The target was a TusE/DsrC/DsvC family sulfur relay protein from Pseudomonadota: MVDTLKGTVRVGDRLVEVDSEGYLRHLSDWSEDFARALAEREGLELTDAHWELIHFLRAYWAEHGVQPQVRVMIRHFTARWGAQRGSNHHLHEMFPRGGPQKQGNRLAGLLRTKGEH

The starting binder was an antibody Fv: VH: EVQLVQSGAEVKKPGASVKVSCKASGYTFEEYAIHWVRQAPGQGLEWIGGILAQINSIKYRQKFQGRVTMTADTSTSTVYMELSSLRSEDTAVYYCARFPRWSLPFDNPNNRVVWGQGTLVTVSS VL: DVQVTQSPSSLSASVGDRVTITCRSSQSVTDPDDSSDLSWYLHKPGKAPQLLIYEISKRASGVPDRFSGSGSGTDFTLTISSLQPEDFATYYCMQSYLASITFGQGTKVEIK

Computed backbone of the complex, before any changes:
Amino acid sequence: MVDTLKGTVRVGDRLVEVDSEGYLRHLSDWSEDFARALAEREGLELTDAHWELIHFLRAYWAEHGVQPQVRVMIRHFTARWGAQRGSNHHLHEMFPRGGPQKQGNRLAGLLRTKGEH
Amino acid sequence: EVQLVQSGAEVKKPGASVKVSCKASGYTFEEYAIHWVRQAPGQGLEWIGGILAQINSIKYRQKFQGRVTMTADTSTSTVYMELSSLRSEDTAVYYCARFPRWSLPFDNPNNRVVWGQGTLVTVSS
Amino acid sequence: DVQVTQSPSSLSASVGDRVTITCRSSQSVTDPDDSSDLSWYLHKPGKAPQLLIYEISKRASGVPDRFSGSGSGTDFTLTISSLQPEDFATYYCMQSYLASITFGQGTKVEIK
Repeated sequence: MVDTLKGTVRVGDRLVEVDSEGYLRHLSDWSEDFARALAEREGLELTDAHWELIHFLRAYWAEHGVQPQVRVMIRHFTARWGAQRGSNHHLHEMFPRGGPQKQGNRLAGLLRTKGEH
Repeated sequence: EVQLVQSGAEVKKPGASVKVSCKASGYTFEEYAIHWVRQAPGQGLEWIGGILAQINSIKYRQKFQGRVTMTADTSTSTVYMELSSLRSEDTAVYYCARFPRWSLPFDNPNNRVVWGQGTLVTVSS
Repeated sequence: DVQVTQSPSSLSASVGDRVTITCRSSQSVTDPDDSSDLSWYLHKPGKAPQLLIYEISKRASGVPDRFSGSGSGTDFTLTISSLQPEDFATYYCMQSYLASITFGQGTKVEIK
């Protein structure tokens, strides 16, 4: 069955529109099931740590109106997980398809950023 | 001009539900969260929850989890707050509010806090 | 849930007095984290609450410079350097943390 047509992600019985890189076309279409479906398509198993970062990105956007810089993520997760697990290196290992700023933003259903990690 | 206009006062019996509306105008509705805050007689301000339609983000204070539902209708720029299983202690003035986003410029007039006029909900037998 | 405690619950003061209100939070507010913010509101009966202080110490537009905010970590202060007749009201600190909000219980400033 072809349930992942180009430009869509299957979430339950619905096809959710994404662009060619997997970013939501309509940000209000986001759900946790969308994040799970997109992660499966990208070959990523979502752990509790992944969910903490996804929820952090969404809350940060809701309060700030902008996305966090990588330095903000490192400081936050160093405080929560310790220096090794909050490190830039570890955050990029968690999100191997473009790091937390690209893969993380796609999974969090937020806007793409310019290409920096 | 940014405005939040709420539905009128309600009188309810214990065990009923109430649904209060908040119609926004004068700004891009989906880009700012709408929060609900209540004040019971003789009490302080109490946050109930918030909704940001732009990214389908909904948060509730844990005390209200399971009794409150917030929805947004972007076509009418309206947020609804429904509180179920009402008790006498739910008697309060219910406000909707749009709080500022603190990463936006401090001098931006479109980033000011805006409050609805309040909706009195009275729960009595 | 974040807890926010204000002190005192009420105070009496005269016009011209210096007034200090404190706020303590169970969740630290730090600039490097940016996941939390601390603000101060003024509230009078029959009126909407008015934002006074944003980002711990920044005055909102149109707020007189007699209002100042300070603090770090978990301890914060609102100071009114010379109380005016229009300043008799109830004051709240409010903390946002990861898109959730907590108000302090309020401090009523009354005329002596």

Binder residues carry the prefix HC (heavy chain) or LC (light chain), and unprefixed residues belong to the target. Numbering is sequential along each chain and follows no antibody scheme.

The site centred on a helical stretch from Phe56 to His64, together with Leu27, Ser28 and the loop residues Trp30 and Leu110. In the starting design, CDR-H2 lay against Arg58, Trp61 and Ala62, CDR-H3 and CDR-L1 met the helix around His64, and CDR-L3 covered Phe56 and Ala59. All structures and binding outcomes here were computed, and none was measured experimentally. Each mutant was compared with the reference, the best design up to that point.

## HC Ser57Trp

HC Ser57Trp, in CDR-H2, was predicted to be severely damaging. The serine had only grazed Arg58, and with tryptophan the antibody could not be placed on the target with confidence. The large ring may have been hard to accommodate in this background, but there were no reliable contacts to show why.

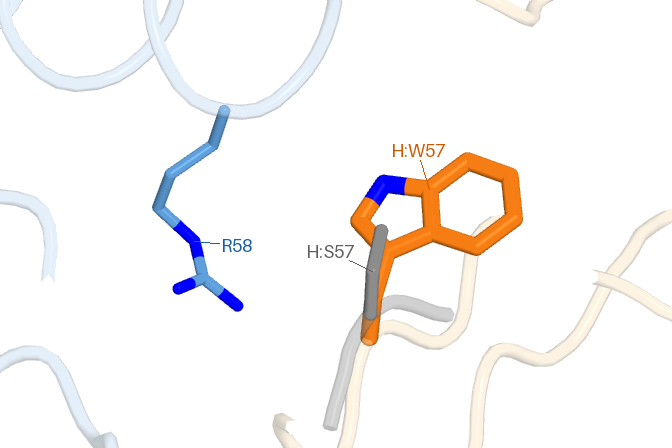
HC Ser57Trp laid onto the reference pose beside Arg58, with the old side chain in gray, the new one in orange and the target in blue. The close-ups each come from a single predicted structure, whose polar contacts are dashed; the text counts only contacts that most of the models share.

## HC Ile55Gln

Predicted affinity fell sharply with HC Ile55Gln. This CDR-H2 isoleucine had nestled among Leu27, Arg58, Trp61 and Leu110, with its backbone hydrogen-bonded to Arg58. The mutant gave no dependable complex, probably because a polar amide is a poor substitute for branched hydrocarbon in such largely nonpolar surroundings.

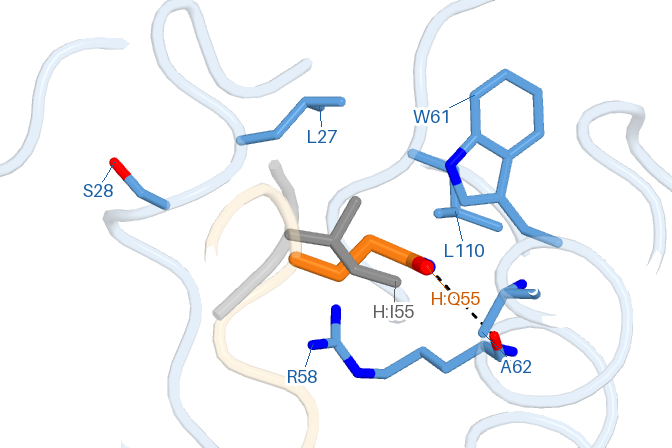
HC Ile55Gln among Leu27, Ser28, Arg58, Trp61, Ala62 and Leu110.

## LC Ser35Leu

In CDR-L1, LC Ser35Leu was predicted to be tolerated. Where serine had brushed Phe56, Glu63 and His76, leucine packed against Phe56, Tyr60 and His76, and the backbone of LC Pro32 gained a hydrogen bond to Arg75. Leucine suits aromatic neighbours, so the contacts did not explain the absence of a gain. The mutation was not carried forward.

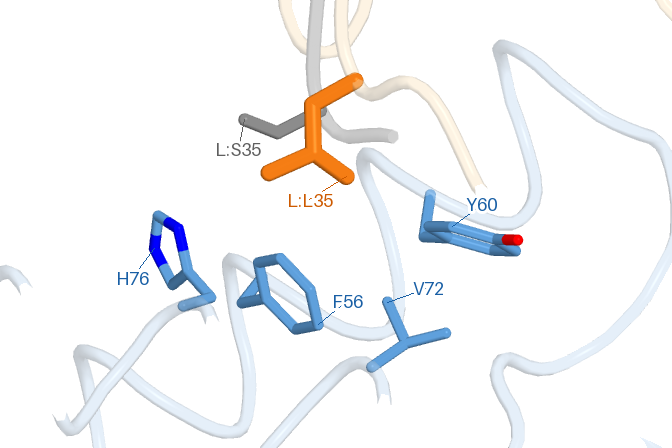
LC Ser35Leu with Phe56, Tyr60, Val72 and His76.

## HC Asn56Val

Computed binding stayed about level with HC Asn56Val in CDR-H2. Valine kept the contact with Ser28 and the backbone hydrogen bond to Arg58, but could not reproduce the amide's bond to the Trp30 backbone. Hydrogen bonds from HC Arg101 to Trp61 and from LC Leu98 to Glu63 also disappeared, as did the contact of HC Ser103 with His64. These interactions seemed dispensable here, and the reference kept its asparagine.

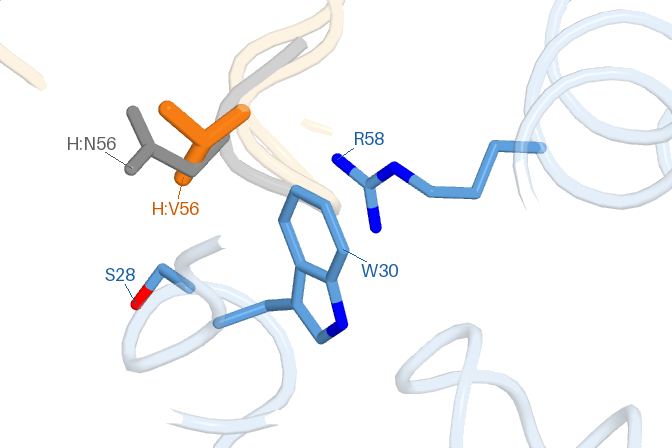
HC Asn56Val beside Ser28, Trp30 and Arg58.

## LC Asp34Asn

LC Asp34Asn left predicted affinity essentially unchanged. Both residues hydrogen-bonded to His64 through the CDR-L1 backbone, an interaction that needs no side-chain charge, which may be why the neutral amide served equally well. The starting design remained the reference.

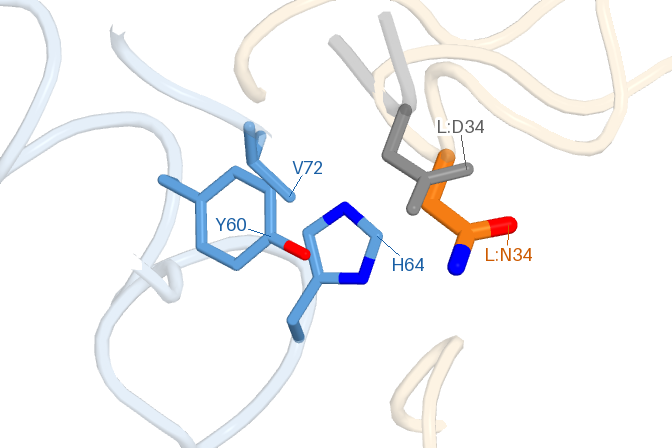
LC Asp34Asn near Tyr60, His64 and Val72.

## HC Ser103Arg

HC Ser103Arg, in CDR-H3, was predicted to be advantageous, and this mutant became the reference. Serine had touched only His64, whereas arginine also reached Val66 in the adjoining loop and hydrogen-bonded to Tyr60. Its long aliphatic stem and polar tip apparently suited the end of the helix well enough to outweigh a lost backbone hydrogen bond from LC Leu98 to Glu63.

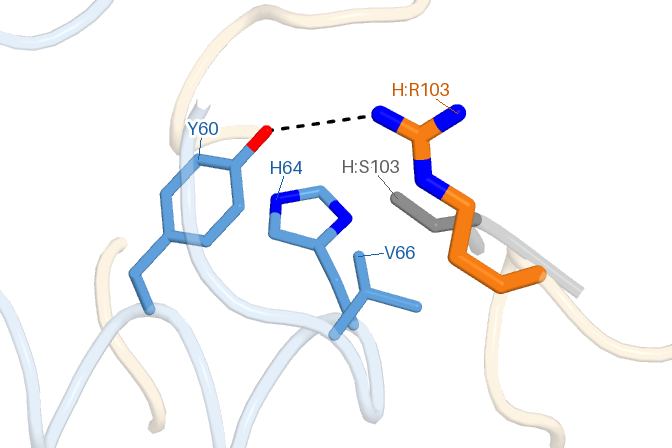
HC Ser103Arg with Tyr60, His64 and Val66.

## HC Arg103Asn

With HC Arg103Asn, computed binding went down steeply. The arginine's contacts with Tyr60, His64 and Val66 gave way to a complex too uncertain to interpret. Shorter reach may have contributed, but length could not be the whole explanation, since the still smaller serine had supported the starting pose.

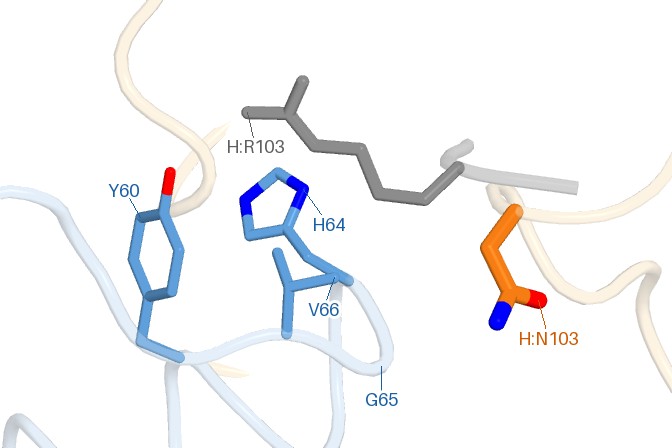
HC Arg103Asn laid onto the reference pose, with Tyr60, His64, Gly65 and Val66.

## HC Ser57Pro

A large fall in predicted affinity followed HC Ser57Pro. Serine had lightly touched Arg58 and Ala62, and proline made a backbone hydrogen bond to Arg58. Around it, HC Gln54 stopped packing against Trp61, and HC Asn56 exchanged its bonds to Trp30 and Arg58 for one to the Ser28 backbone. Proline's constrained ring probably reshaped CDR-H2, at a cost that new contacts of HC Ile58 with Ala62 and LC Tyr97 with His76 did not repay.

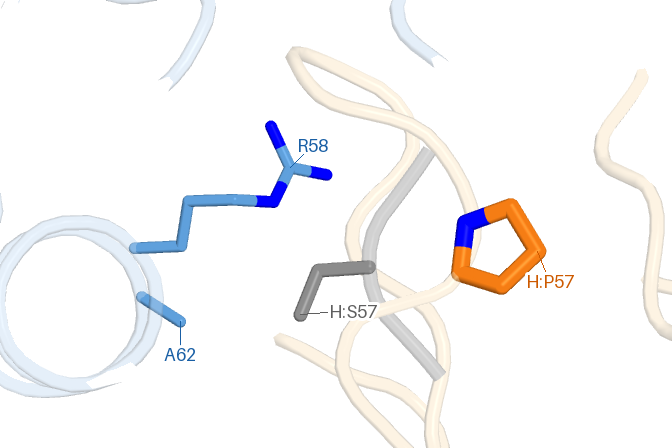
HC Ser57Pro beside Arg58 and Ala62.

## HC Arg101Ser

The CDR-H3 mutation HC Arg101Ser was predicted to be highly damaging. Arginine had hydrogen-bonded to the Trp61 backbone and rested against Gly65, while the serine mutant had no trustworthy placement. That bond had been lost harmlessly in HC Asn56Val, so the arginine's reach, bulk or charge may have mattered more than the bond itself.

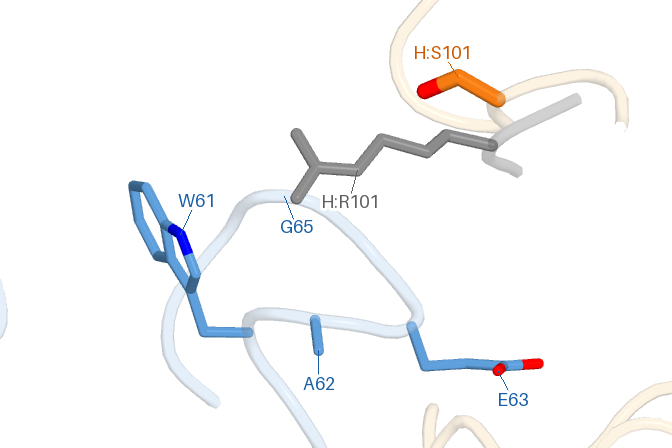
HC Arg101Ser laid onto the reference pose, with Trp61, Ala62, Glu63 and Gly65.

## LC Leu98Trp

Computed binding went far down with LC Leu98Trp in CDR-L3. Leucine had fitted against Phe56 and Ala59, about one helical turn apart, and no convincing complex emerged with tryptophan. The rigid indole was plausibly too large for this patch, despite being hydrophobic.

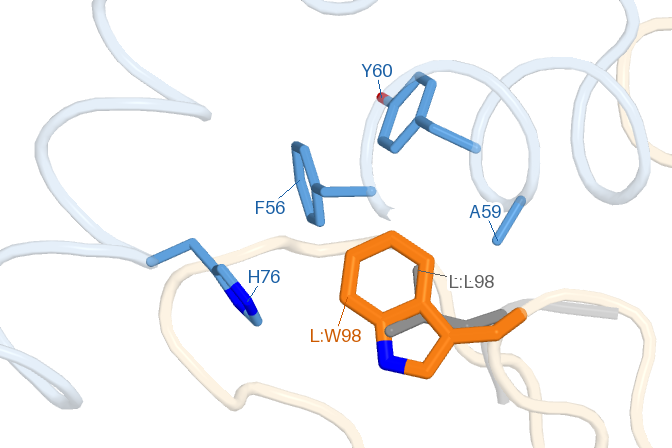
LC Leu98Trp laid onto the reference pose, with Phe56, Ala59, Tyr60 and His76.

## HC Leu52Asn

HC Leu52Asn, in CDR-H2, made predicted affinity fall markedly. Asparagine preserved leucine's contact with Ala62 and added a hydrogen bond to its backbone, while HC Ile55 gained contact with Ala62 and LC Ala99 with Ala59. In CDR-H3, however, HC Arg101 lost its hold on Trp61 and Gly65, and HC Arg103 its bond to Tyr60. These losses, with the cost of burying an amide against a methyl group, may have outweighed the additions.

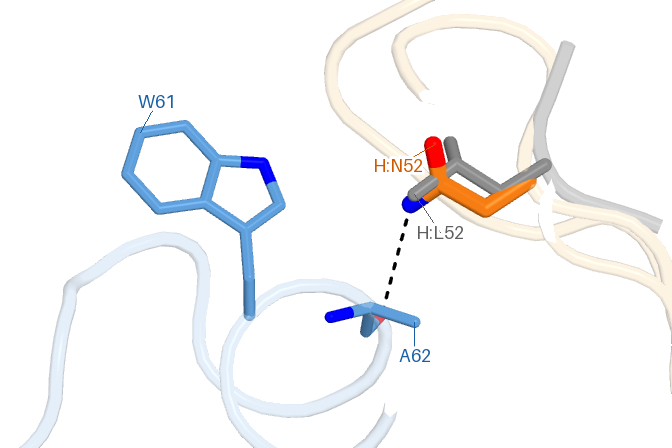
HC Leu52Asn next to Trp61 and Ala62.

## HC Ser57Trp in the HC Arg103 background

Predicted affinity rose when HC Ser57Trp was made in the reference carrying HC Arg103, and the double mutant became the new reference. Tryptophan lay against Arg58 and Ala62, which serine had scarcely reached, and LC Ala99 gained packing against Glu63. Covering this helix surface with a broad ring seemed worth the loss of the HC Arg101 bond to Trp61 and the HC Arg103 contact with Val66.

The same mutation had been predicted to be severely damaging in the starting design, which differed only at HC position 103. Its effect thus depended on another loop, perhaps because the arginine steadied a pose in which the ring could fit.

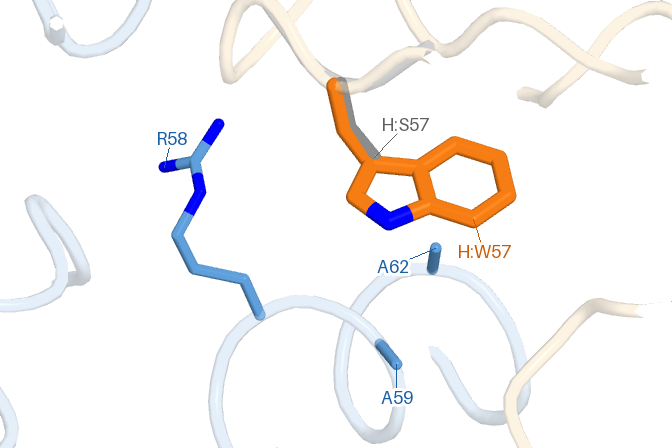
HC Ser57Trp with Arg58, Ala59 and Ala62.

## LC Asp31Glu

LC Asp31Glu, in CDR-L1, was predicted to be tolerated but was not retained. Glutamate, one methylene longer, still touched Arg75 but lacked aspartate's salt bridge to it, while HC Arg103 regained contact with Val66. Either the bridge contributed little or the two changes offset each other.

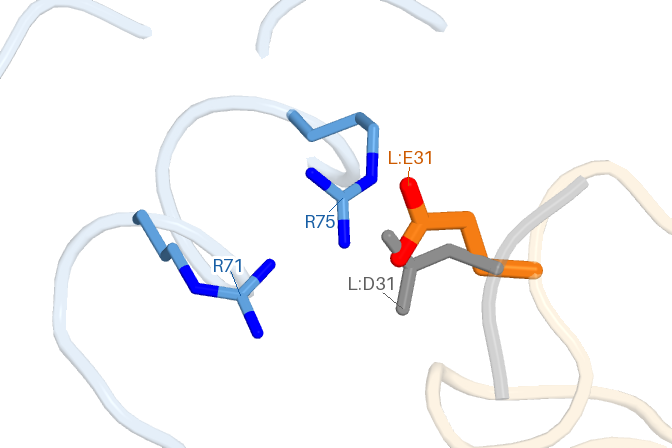
LC Asp31Glu near Arg71 and Arg75.

## HC Ile55Pro

HC Ile55Pro sent computed binding sharply down. No reliable pose remained in place of isoleucine's fit among Leu27, Arg58, Trp61 and Leu110. Proline is nonpolar, but it is compact and restricts the backbone. Together with the glutamine mutant, this suggested that the position needed both hydrophobicity and a suitable shape.

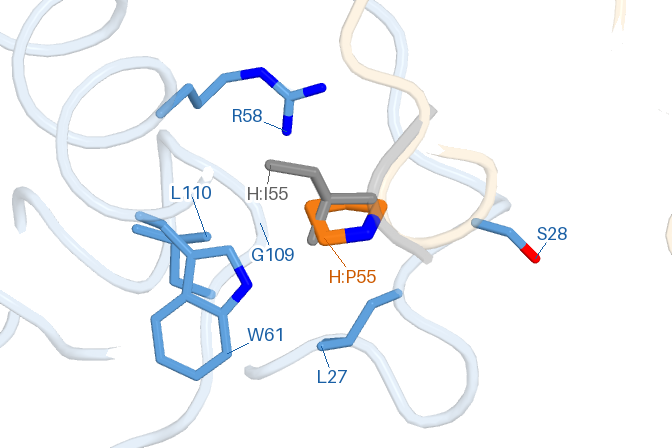
HC Ile55Pro laid onto the reference pose, with Leu27, Ser28, Arg58, Trp61, Gly109 and Leu110.

## HC Arg103Asn in the HC Trp57 background

Alongside HC Trp57, HC Arg103Asn was again predicted to be severely damaging. Arginine had contacted only His64 in this reference, yet its replacement put the antibody in a different pose, with asparagine hydrogen-bonded to Gln67 and, backbone to backbone, to Lys114. The arginine therefore seemed to matter more for orientation than its modest contact implied.

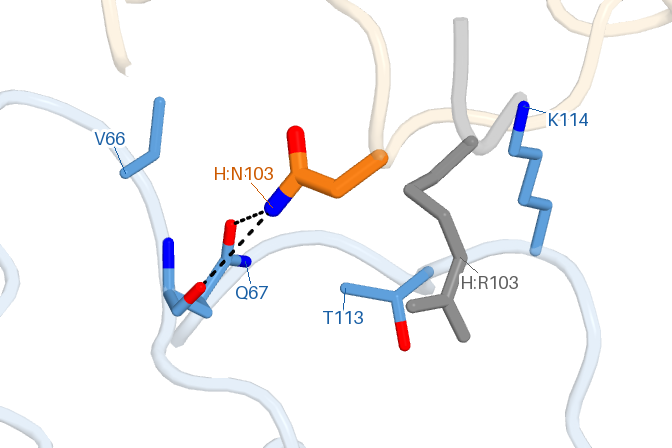
HC Arg103Asn with the reference binder laid onto the mutant's pose, showing Val66, Gln67, Thr113 and Lys114.

## The final design and the target's preferences

The best design combined HC Ser103Arg with HC Ser57Trp. Its interface was modelled with confidence, and its predicted binding was far better than that of the start.

Its sequence was: VH: EVQLVQSGAEVKKPGASVKVSCKASGYTFEEYAIHWVRQAPGQGLEWIGGILAQINWIKYRQKFQGRVTMTADTSTSTVYMELSSLRSEDTAVYYCARFPRWRLPFDNPNNRVVWGQGTLVTVSS VL: DVQVTQSPSSLSASVGDRVTITCRSSQSVTDPDDSSDLSWYLHKPGKAPQLLIYEISKRASGVPDRFSGSGSGTDFTLTISSLQPEDFATYYCMQSYLASITFGQGTKVEIK

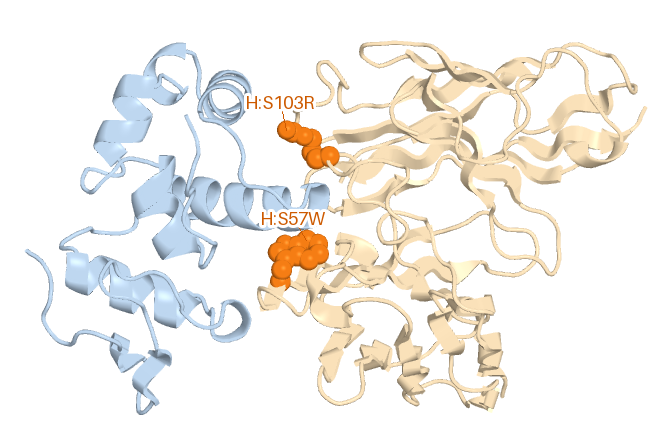
The final complex, with the target in pale blue, the binder in pale orange and the side chains changed by HC Ser57Trp and HC Ser103Arg as orange spheres.

The predictions favored a binder that covered the helix from Phe56 to His64 with well-fitted nonpolar side chains: HC Ile55 among Leu27, Arg58, Trp61 and Leu110, HC Leu52 on Ala62, and LC Leu98 on Phe56 and Ala59. At the end of the helix, around His64 and Gly65, they favored long arginines at HC positions 101 and 103. A broad aromatic ring at HC position 57 helped, but only with HC Arg103 present. HC Gln54 and HC Trp102 supplied further packing and hydrogen bonds, although neither was varied.

CDR-L1 offered aspartates to Arg71 and Arg75 in the final model and appeared more permissive, accepting the mutations at LC positions 31, 34 and 35, as CDR-H2 accepted valine at HC position 56. The predictions disfavored polar amides at HC positions 52 and 55, proline at HC positions 55 and 57, short polar replacements for either CDR-H3 arginine at the interface, and tryptophan at LC position 98. Added contacts alone did not ensure higher predicted affinity, and each mutation had to be judged in the background that carried it.